Side-chain replacements in a nanobody against ribosomal protein uL29

The target, bacterial large ribosomal subunit protein uL29: MKPSKIRDQSVQELENERTRLEEQIFKLRFQNAVGQLDNPLKIRTVRRDLARVRTIMNEKLRAQASAPATEG

The starting design, a nanobody of 121 residues: QVQLVESGGGLVQAGGSLRLSCAASGFTSKLYSMHWYRQAPGKEREWVAAITSTDDETHYADSVKGRFTISRDNAKNTVYLQMNSLKPEDTAVYYCNVALYIGDGRFRDYWGQGTQVTVSS

Backbone model:
């Protein structure tokens, strides 16, 4: 997923996406451990997406915390 | 802290059955899988069976399919391994393992101390 698509999402949408990606990483890890994973490169792709979501969420949250006091 | 305690091992005749238990406590996440491994003298530890916490998906090593059944009691945080039609080749120390998701794409493995299963001919 491109970072620009991730940046278009709200903090709430990114939190939902983070949860989905974490469940996906868990299930892929399990499938790999029991010998059922056909494409191990998918784990790396999902980890990359999770890292991007986390980074962009943190950027948005820091920008909100740094906003002037008159911001609503 | 995560703690795992195995029980139910013992001496049994070939063709017999045993039920192993693994009582787990101290989990900080709902995303984990529980596994049984075994290690016979002079051999490497081998994976036996696994179950997920999320949907109770199960898998078995080919050597135990049809003879062993893994199950989970969610209320007690306990995993069981029902071992039927036991063979001398099943003789090993059986270990319980938890693979726990700890956030940020990372996992941690926890191990019990093991329980001995001995199958006599």
């Amino acid at each position: 997923m491109k970072p620009s698509k991730i940046r278009d999402q709200s903090v709430q949408e990114l939190e939902n996406e983070r949860t989905r990606l974490e469940e996906q990483i868990f299930k892929l890890r399990f499938q790999n451990a029991v010998g059922q994973l056909d494409n191990p490169l998918k784990i790396r792709t999902v980890r990359r997406d999770l890292a991007r979501v986390r980074t962009i969420m943190n950027e948005k949250l820091r920008a909100q915390a740094s906003a002037p006091a008159t911001e609503g | 802290q995560v703690q795992l305690v195995e029980s139910g091992g013992g001496l049994v005749q070939a063709g017999g059955s045993l039920r192993l238990s693994c009582a787990a406590s101290g989990f900080t996440s709902k995303l984990y899988s529980m596994h049984w491994y075994r290690q016979a003298p002079g051999k490497e530890r081998e994976w036996v069976a696994a179950i997920t916490s999320t949907d109770d998906e199960t898998h078995y090593a080919d050597s135990v399919k049809g003879r062993f059944t893994i199950s989970r009691d969610n209320a007690k945080n306990t995993v069981y391994l029902q071992m039927n039609s036991l063979k001398p080749e099943d003789t090993a120390v059986y270990y319980c393992n938890v693979a726990l998701y700890i956030g940020d794409g990372r996992f941690r493995d926890y191990w019990g101390q093991g329980t001995q299963v001995t199958v006599s001919s």

The site is almost entirely helical. Along one stretch, the target presents the hydrophobic residues I25, F26, F30 and V34 among acidic E22 and E23 and basic K27 and R29. Q36 lies in a loop just beyond, and a later helical stretch supplies R47, L50 and R54. Residues are numbered sequentially along each chain, without an antibody numbering scheme.

All structures here are modeled, and the binding effects estimated from them have not been tested by experiment. Each design is compared with the parent sequence, meaning the best one so far, and every replacement is in the nanobody.

We begin with S33K in CDR1 and I51V in CDR2. S33 packs against target F26 and F30, while I51 only grazes F30. Predicted binding is much weaker, and the model cannot place the nanobody reliably. A long, charged lysine may fit poorly against aromatic rings, although its effect cannot be separated from that of the valine.

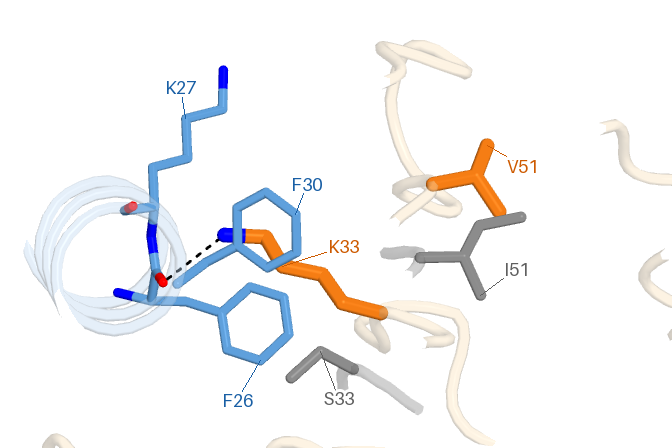
S33K and I51V near target F26, K27 and F30, with old side chains in gray, new ones in orange and target residues in blue. Here and below, any dashes link polar atoms that lie close in one sampled model; the description keeps to bonds found in a majority of the models.

The next design pairs Y32F with S33P in CDR1. Y32 brushes target F26, and S33 rests on F26 and F30. The result is a large predicted loss, with no dependable binding geometry. Proline restricts the backbone and removes an amide hydrogen, so it may distort the loop, but the missing tyrosine hydroxyl could also contribute.

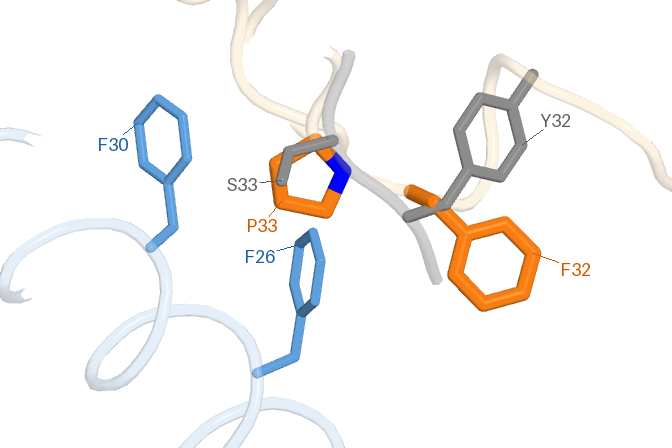
S33P and Y32F laid onto the parent's pose, beside target F26 and F30.

In CDR2, D55Q and E57Y replace acids that form salt bridges with target K27; E57 also packs on F30. This design is far inferior by the score, and its placement is uncertain. Both new side chains are neutral, which suggests that the lysine needs negative charge nearby.

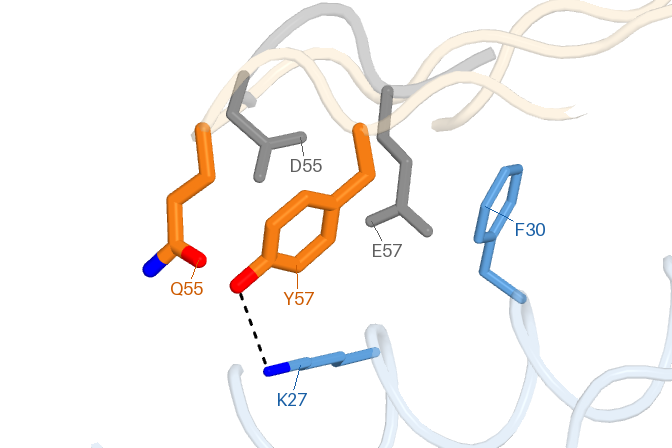
E57Y and D55Q with target K27 and F30.

D104W alters a CDR3 aspartate that forms a salt bridge with target R54. Predicted affinity falls sharply, and no reliable complex emerges. This parent may depend on the charge pair, but without a trustworthy structure we cannot say what the tryptophan does.

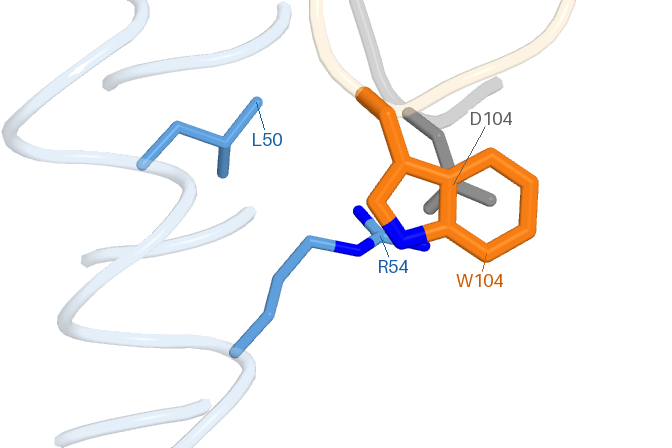
D104W beside target L50 and R54.

Now consider L31R in CDR1 with T52D in CDR2. L31 lies against target E23 and F26, and T52 against F26 and F30. Predicted binding is stronger, and this design becomes the parent sequence. R31 forms salt bridges with target E22 and E23, D52 forms one with K27, and both keep their aromatic contacts. The backbone of nanobody D104 also gains a hydrogen bond to E22. Adding complementary charge while preserving packing is the likely benefit, though neither replacement can be credited alone.

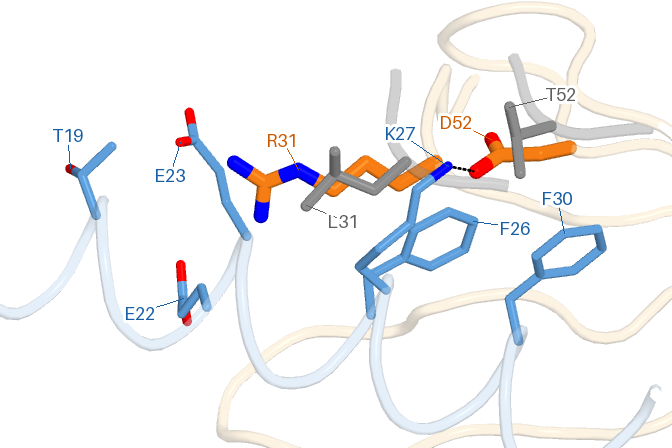
L31R and T52D among target E22, E23, F26, K27 and F30.

H59M in CDR2 comes together with Y101N in CDR3. H59 packs on target F30, V34 and Q36, while Y101 hydrogen bonds to E22 and packs on E22 and F26. By the model, the nanobody is much less likely to bind, and it has no well-defined position. Each replacement removes a flat ring, so lost packing at either position could be responsible.

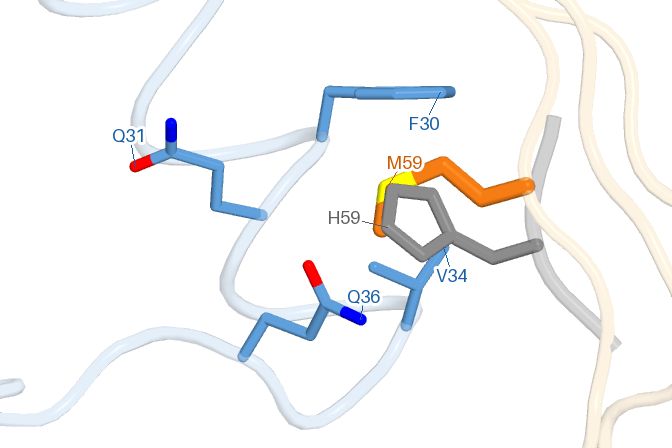
H59M near target F30, Q31, V34 and Q36.

F107Y adds a hydroxyl to a CDR3 ring that sits against target I25, F26 and R29. A large predicted loss follows, leaving the arrangement of the complex unresolved. Burying a hydroxyl without a hydrogen-bond partner is costly, and that, or simple crowding, may explain why so small a change matters.

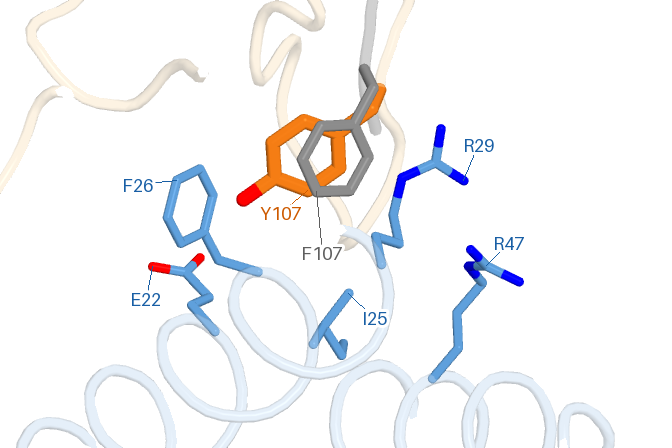
F107Y with target E22, I25, F26, R29 and R47.

Also in CDR3, Y101F is combined with G105P. Y101 hydrogen bonds to target E22 and packs on E22 and F26, and the G105 backbone hydrogen bonds to target R47. The pair is far inferior by the score and yields no credible pose. Phenylalanine lacks the tyrosine hydroxyl, and proline cannot adopt many conformations open to glycine, so either polar contact could suffer.

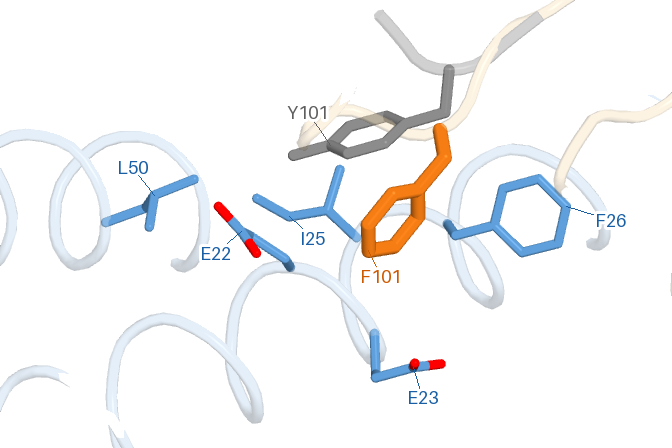
Y101F near target E22, E23, I25, F26 and L50.

The following design carries D52L and, in CDR3, D109P. D52 packs on target F26 and F30 and pairs with K27, while D109 pairs with target R29. Predicted affinity falls. L52 still packs on both rings and lies against K27, but cannot balance its charge, and P109 makes no lasting contact. The lost salt bridges are a plausible cause.

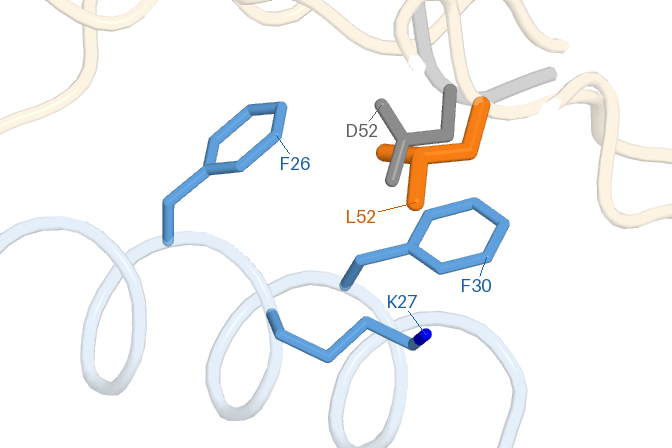
D52L against target F26, K27 and F30.

D52Q and H59L both lie in CDR2. D52 contacts target F26, K27 and F30, and H59 covers F30, V34 and Q36. Predicted binding is far weaker, and the model settles on no convincing complex. Glutamine gives up the charge facing K27 and leucine gives up the histidine ring; either could account for the result.

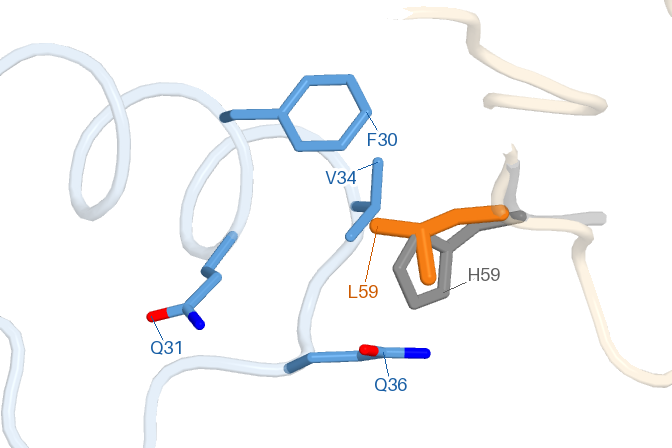
H59L beside target F30, Q31, V34 and Q36.

Next come S33I in CDR1 and A99D in CDR3. In the current parent, S33 packs only on target F30, and A99 hardly reaches R29. The design is superior by the score and becomes the parent sequence. I33 spans target F26, R29 and F30, and D99 forms a salt bridge with R29. Meanwhile, nanobody D109 loses its bridge to R29, and H35 and A50 no longer pack on F30. The new pair probably takes over these roles with a better fit, but their separate shares are unknown.

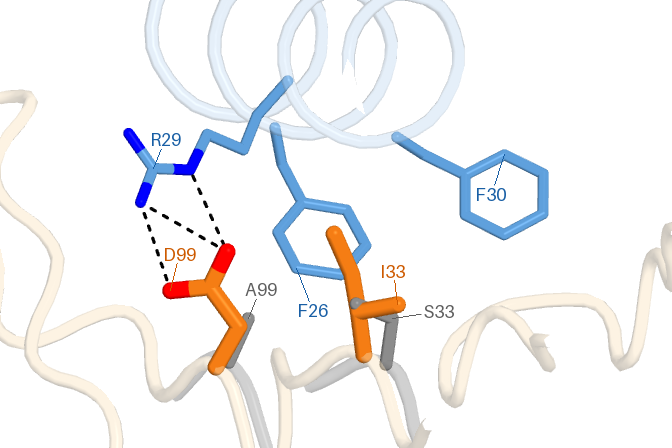
S33I and A99D with target F26, R29 and F30.

A50G in CDR2 is paired with D99N. A50 lightly touches target F30 and V34, and D99 holds the salt bridge to R29. Predicted affinity falls steeply, with no reliable placement. Asparagine has nearly the shape of aspartate without its charge, which points to the salt bridge, although glycine may also loosen CDR2.

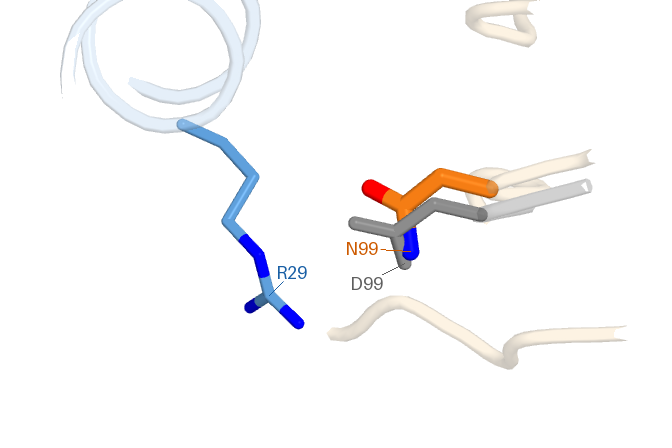
D99N beside target R29.

I33V and D52W change two neighbors of target F26 and F30. I33 also contacts target R29, and D52 pairs with K27. The outcome is a large predicted loss. Both new residues touch the phenylalanines, but V33 misses R29 and the nanobody shifts. Its H35 and A50 return to F30 and its G105 backbone bonds to target E22, while T54 leaves F26 and positions 52, 55 and 57 lose their salt bridges to K27. The bulky tryptophan may be pushing CDR2 out of place.

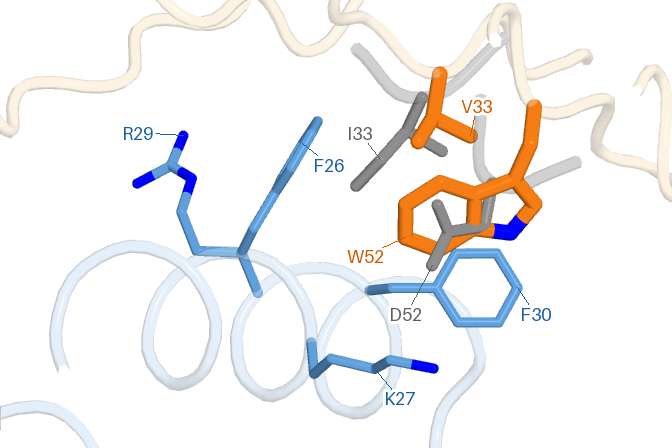
D52W and I33V among target F26, K27, R29 and F30.

T54W enlarges a CDR2 residue that packs on target F26. By the model, this design is less likely to bind. W54 keeps that contact, packs on target E23 and hydrogen bonds to it, while nanobody F107 loses touch with target I25. The contacts do not clearly explain the loss, and they show that an added hydrogen bond need not help.

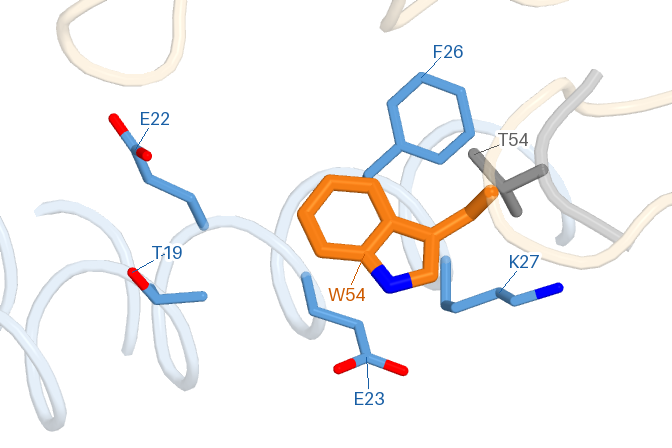
T54W near target T19, E22, E23, F26 and K27.

D104W is now made in the current parent. Here D104 packs on target R54 and forms a salt bridge with it, but also sits close to the like charge of E22. Predicted affinity rises, and the replacement is carried forward. W104 packs on target R18, L50 and R54 and makes a backbone hydrogen bond to E22, although nanobody F107 loses contact with I25. The indole probably helps by covering leucine and arginine side chains while removing the repulsion. The same replacement gave a large predicted loss in the starting design, so its value appears to depend on the contacts established since then.

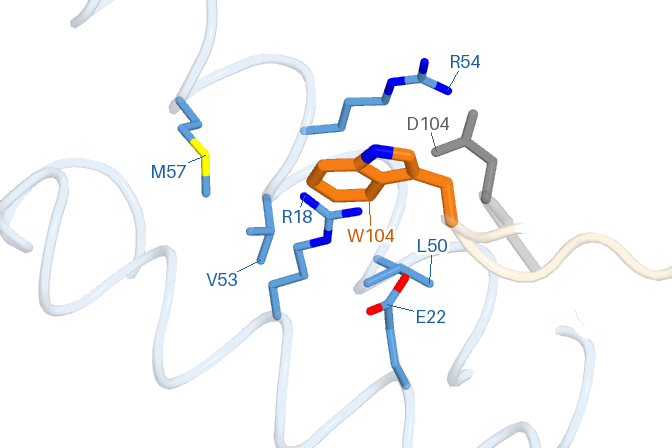
D104W among target R18, E22, L50, V53, R54 and M57.

The next pair is D52Q and Y101W. D52 bridges to target K27 beside F26 and F30, and Y101 hydrogen bonds to E22 while packing on E22, I25 and F26. Predicted binding is weaker. Both new residues preserve the packing, but the salt bridge and hydrogen bond disappear, as does the bridge from nanobody D55 to K27. Packing alone seems unable to make up for these polar contacts.

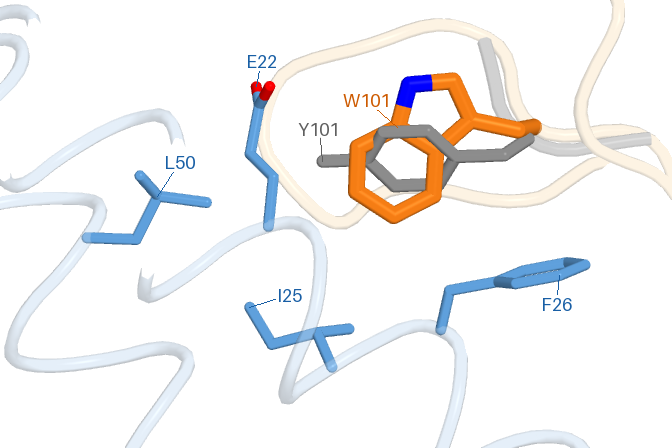
Y101W with target E22, I25, F26 and L50.

Y32V replaces a CDR1 tyrosine at the very edge of target F26. Predicted affinity is essentially unchanged, and the parent sequence is kept. V32 is just as marginal a contact, so the ring apparently contributes little to this interface.

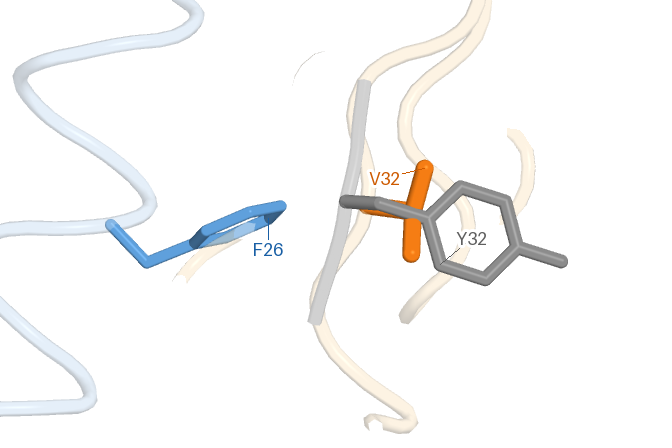
Y32V beside target F26.

I33A and W104D both shorten a side chain. I33 packs on target F26, R29 and F30, and W104 on R18, L50 and R54. The design is inferior by the score. Nanobody A33 reaches only F30, and D104 regains both its salt bridge with R54 and its unfavorable proximity to E22. Elsewhere, nanobody Y101 leaves F26, while A50 gains contact with target F30, E57 with Q31 and F107 with I25. These additions apparently do not repay the lost packing.

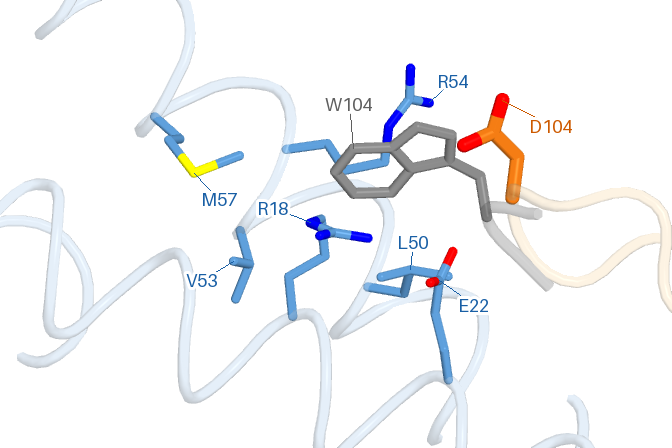
W104D among target R18, E22, L50, V53, R54 and M57.

T54A is combined with D99L. T54 rests on target F26, and D99 pairs with R29. Predicted binding is much weaker. A54 has no steady contact, and L99 packs on R29 without balancing its charge. Nanobody I33 also loses R29 and H59 loses Q36, though A50 gains F30. The result fits a need for an acid at position 99, but the smaller residue at 54 may share the blame.

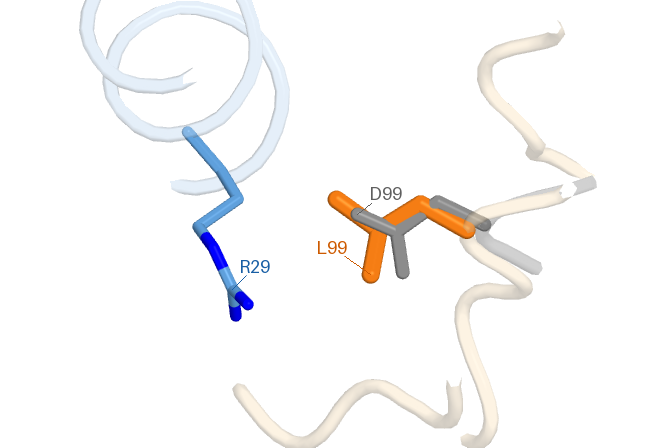
D99L beside target R29.

The best design overall carries L31R, S33I, T52D, A99D and D104W. It is far superior to the starting design by the score, and its interface is modeled with confidence.

Its sequence is: QVQLVESGGGLVQAGGSLRLSCAASGFTSKRYIMHWYRQAPGKEREWVAAIDSTDDETHYADSVKGRFTISRDNAKNTVYLQMNSLKPEDTAVYYCNVDLYIGWGRFRDYWGQGTQVTVSS

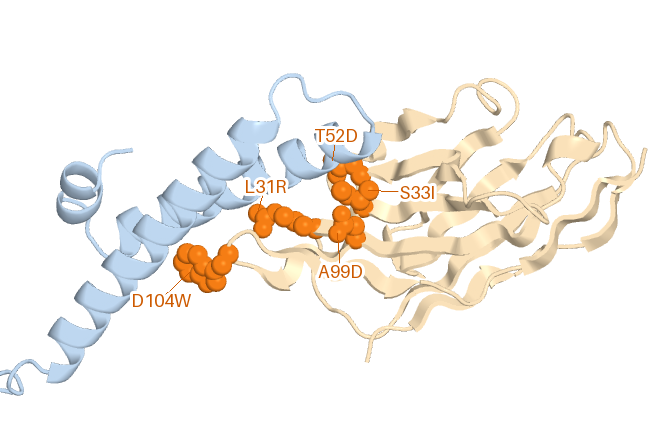
The final complex, with the target in pale blue, the nanobody in pale orange and the side chains that differ from the start as orange spheres.

The predictions favor close packing around target F26 and F30. On the nanobody, this comes from a branched hydrophobic I33, a small T54, the H59 ring that extends to target V34 and Q36, and the aromatic Y101 and F107. R31 also packs on F26; its earlier salt bridges are absent from the final model, so the importance of its charge is uncertain. Position 32 tolerates valine.

Around this center, the predictions favor matched polar groups. Acids at nanobody positions 52, 55 and 57 meet target K27, and aspartate at 99 meets target R29. Tyrosine at 101 hydrogen bonds to target E22, and the backbone of glycine 105 to target R47. Once the other retained replacements are present, tryptophan at 104 is preferred against target R18, L50 and R54.

The predictions argue against a hydroxyl on the nanobody's F107 and a tryptophan at 54. With less certainty, because these changes come in pairs, they also disfavor neutralizing the acids that face target K27 and R29, replacing nanobody H59 or Y101, placing lysine or a smaller residue than isoleucine at 33, and introducing proline into the contacting loops.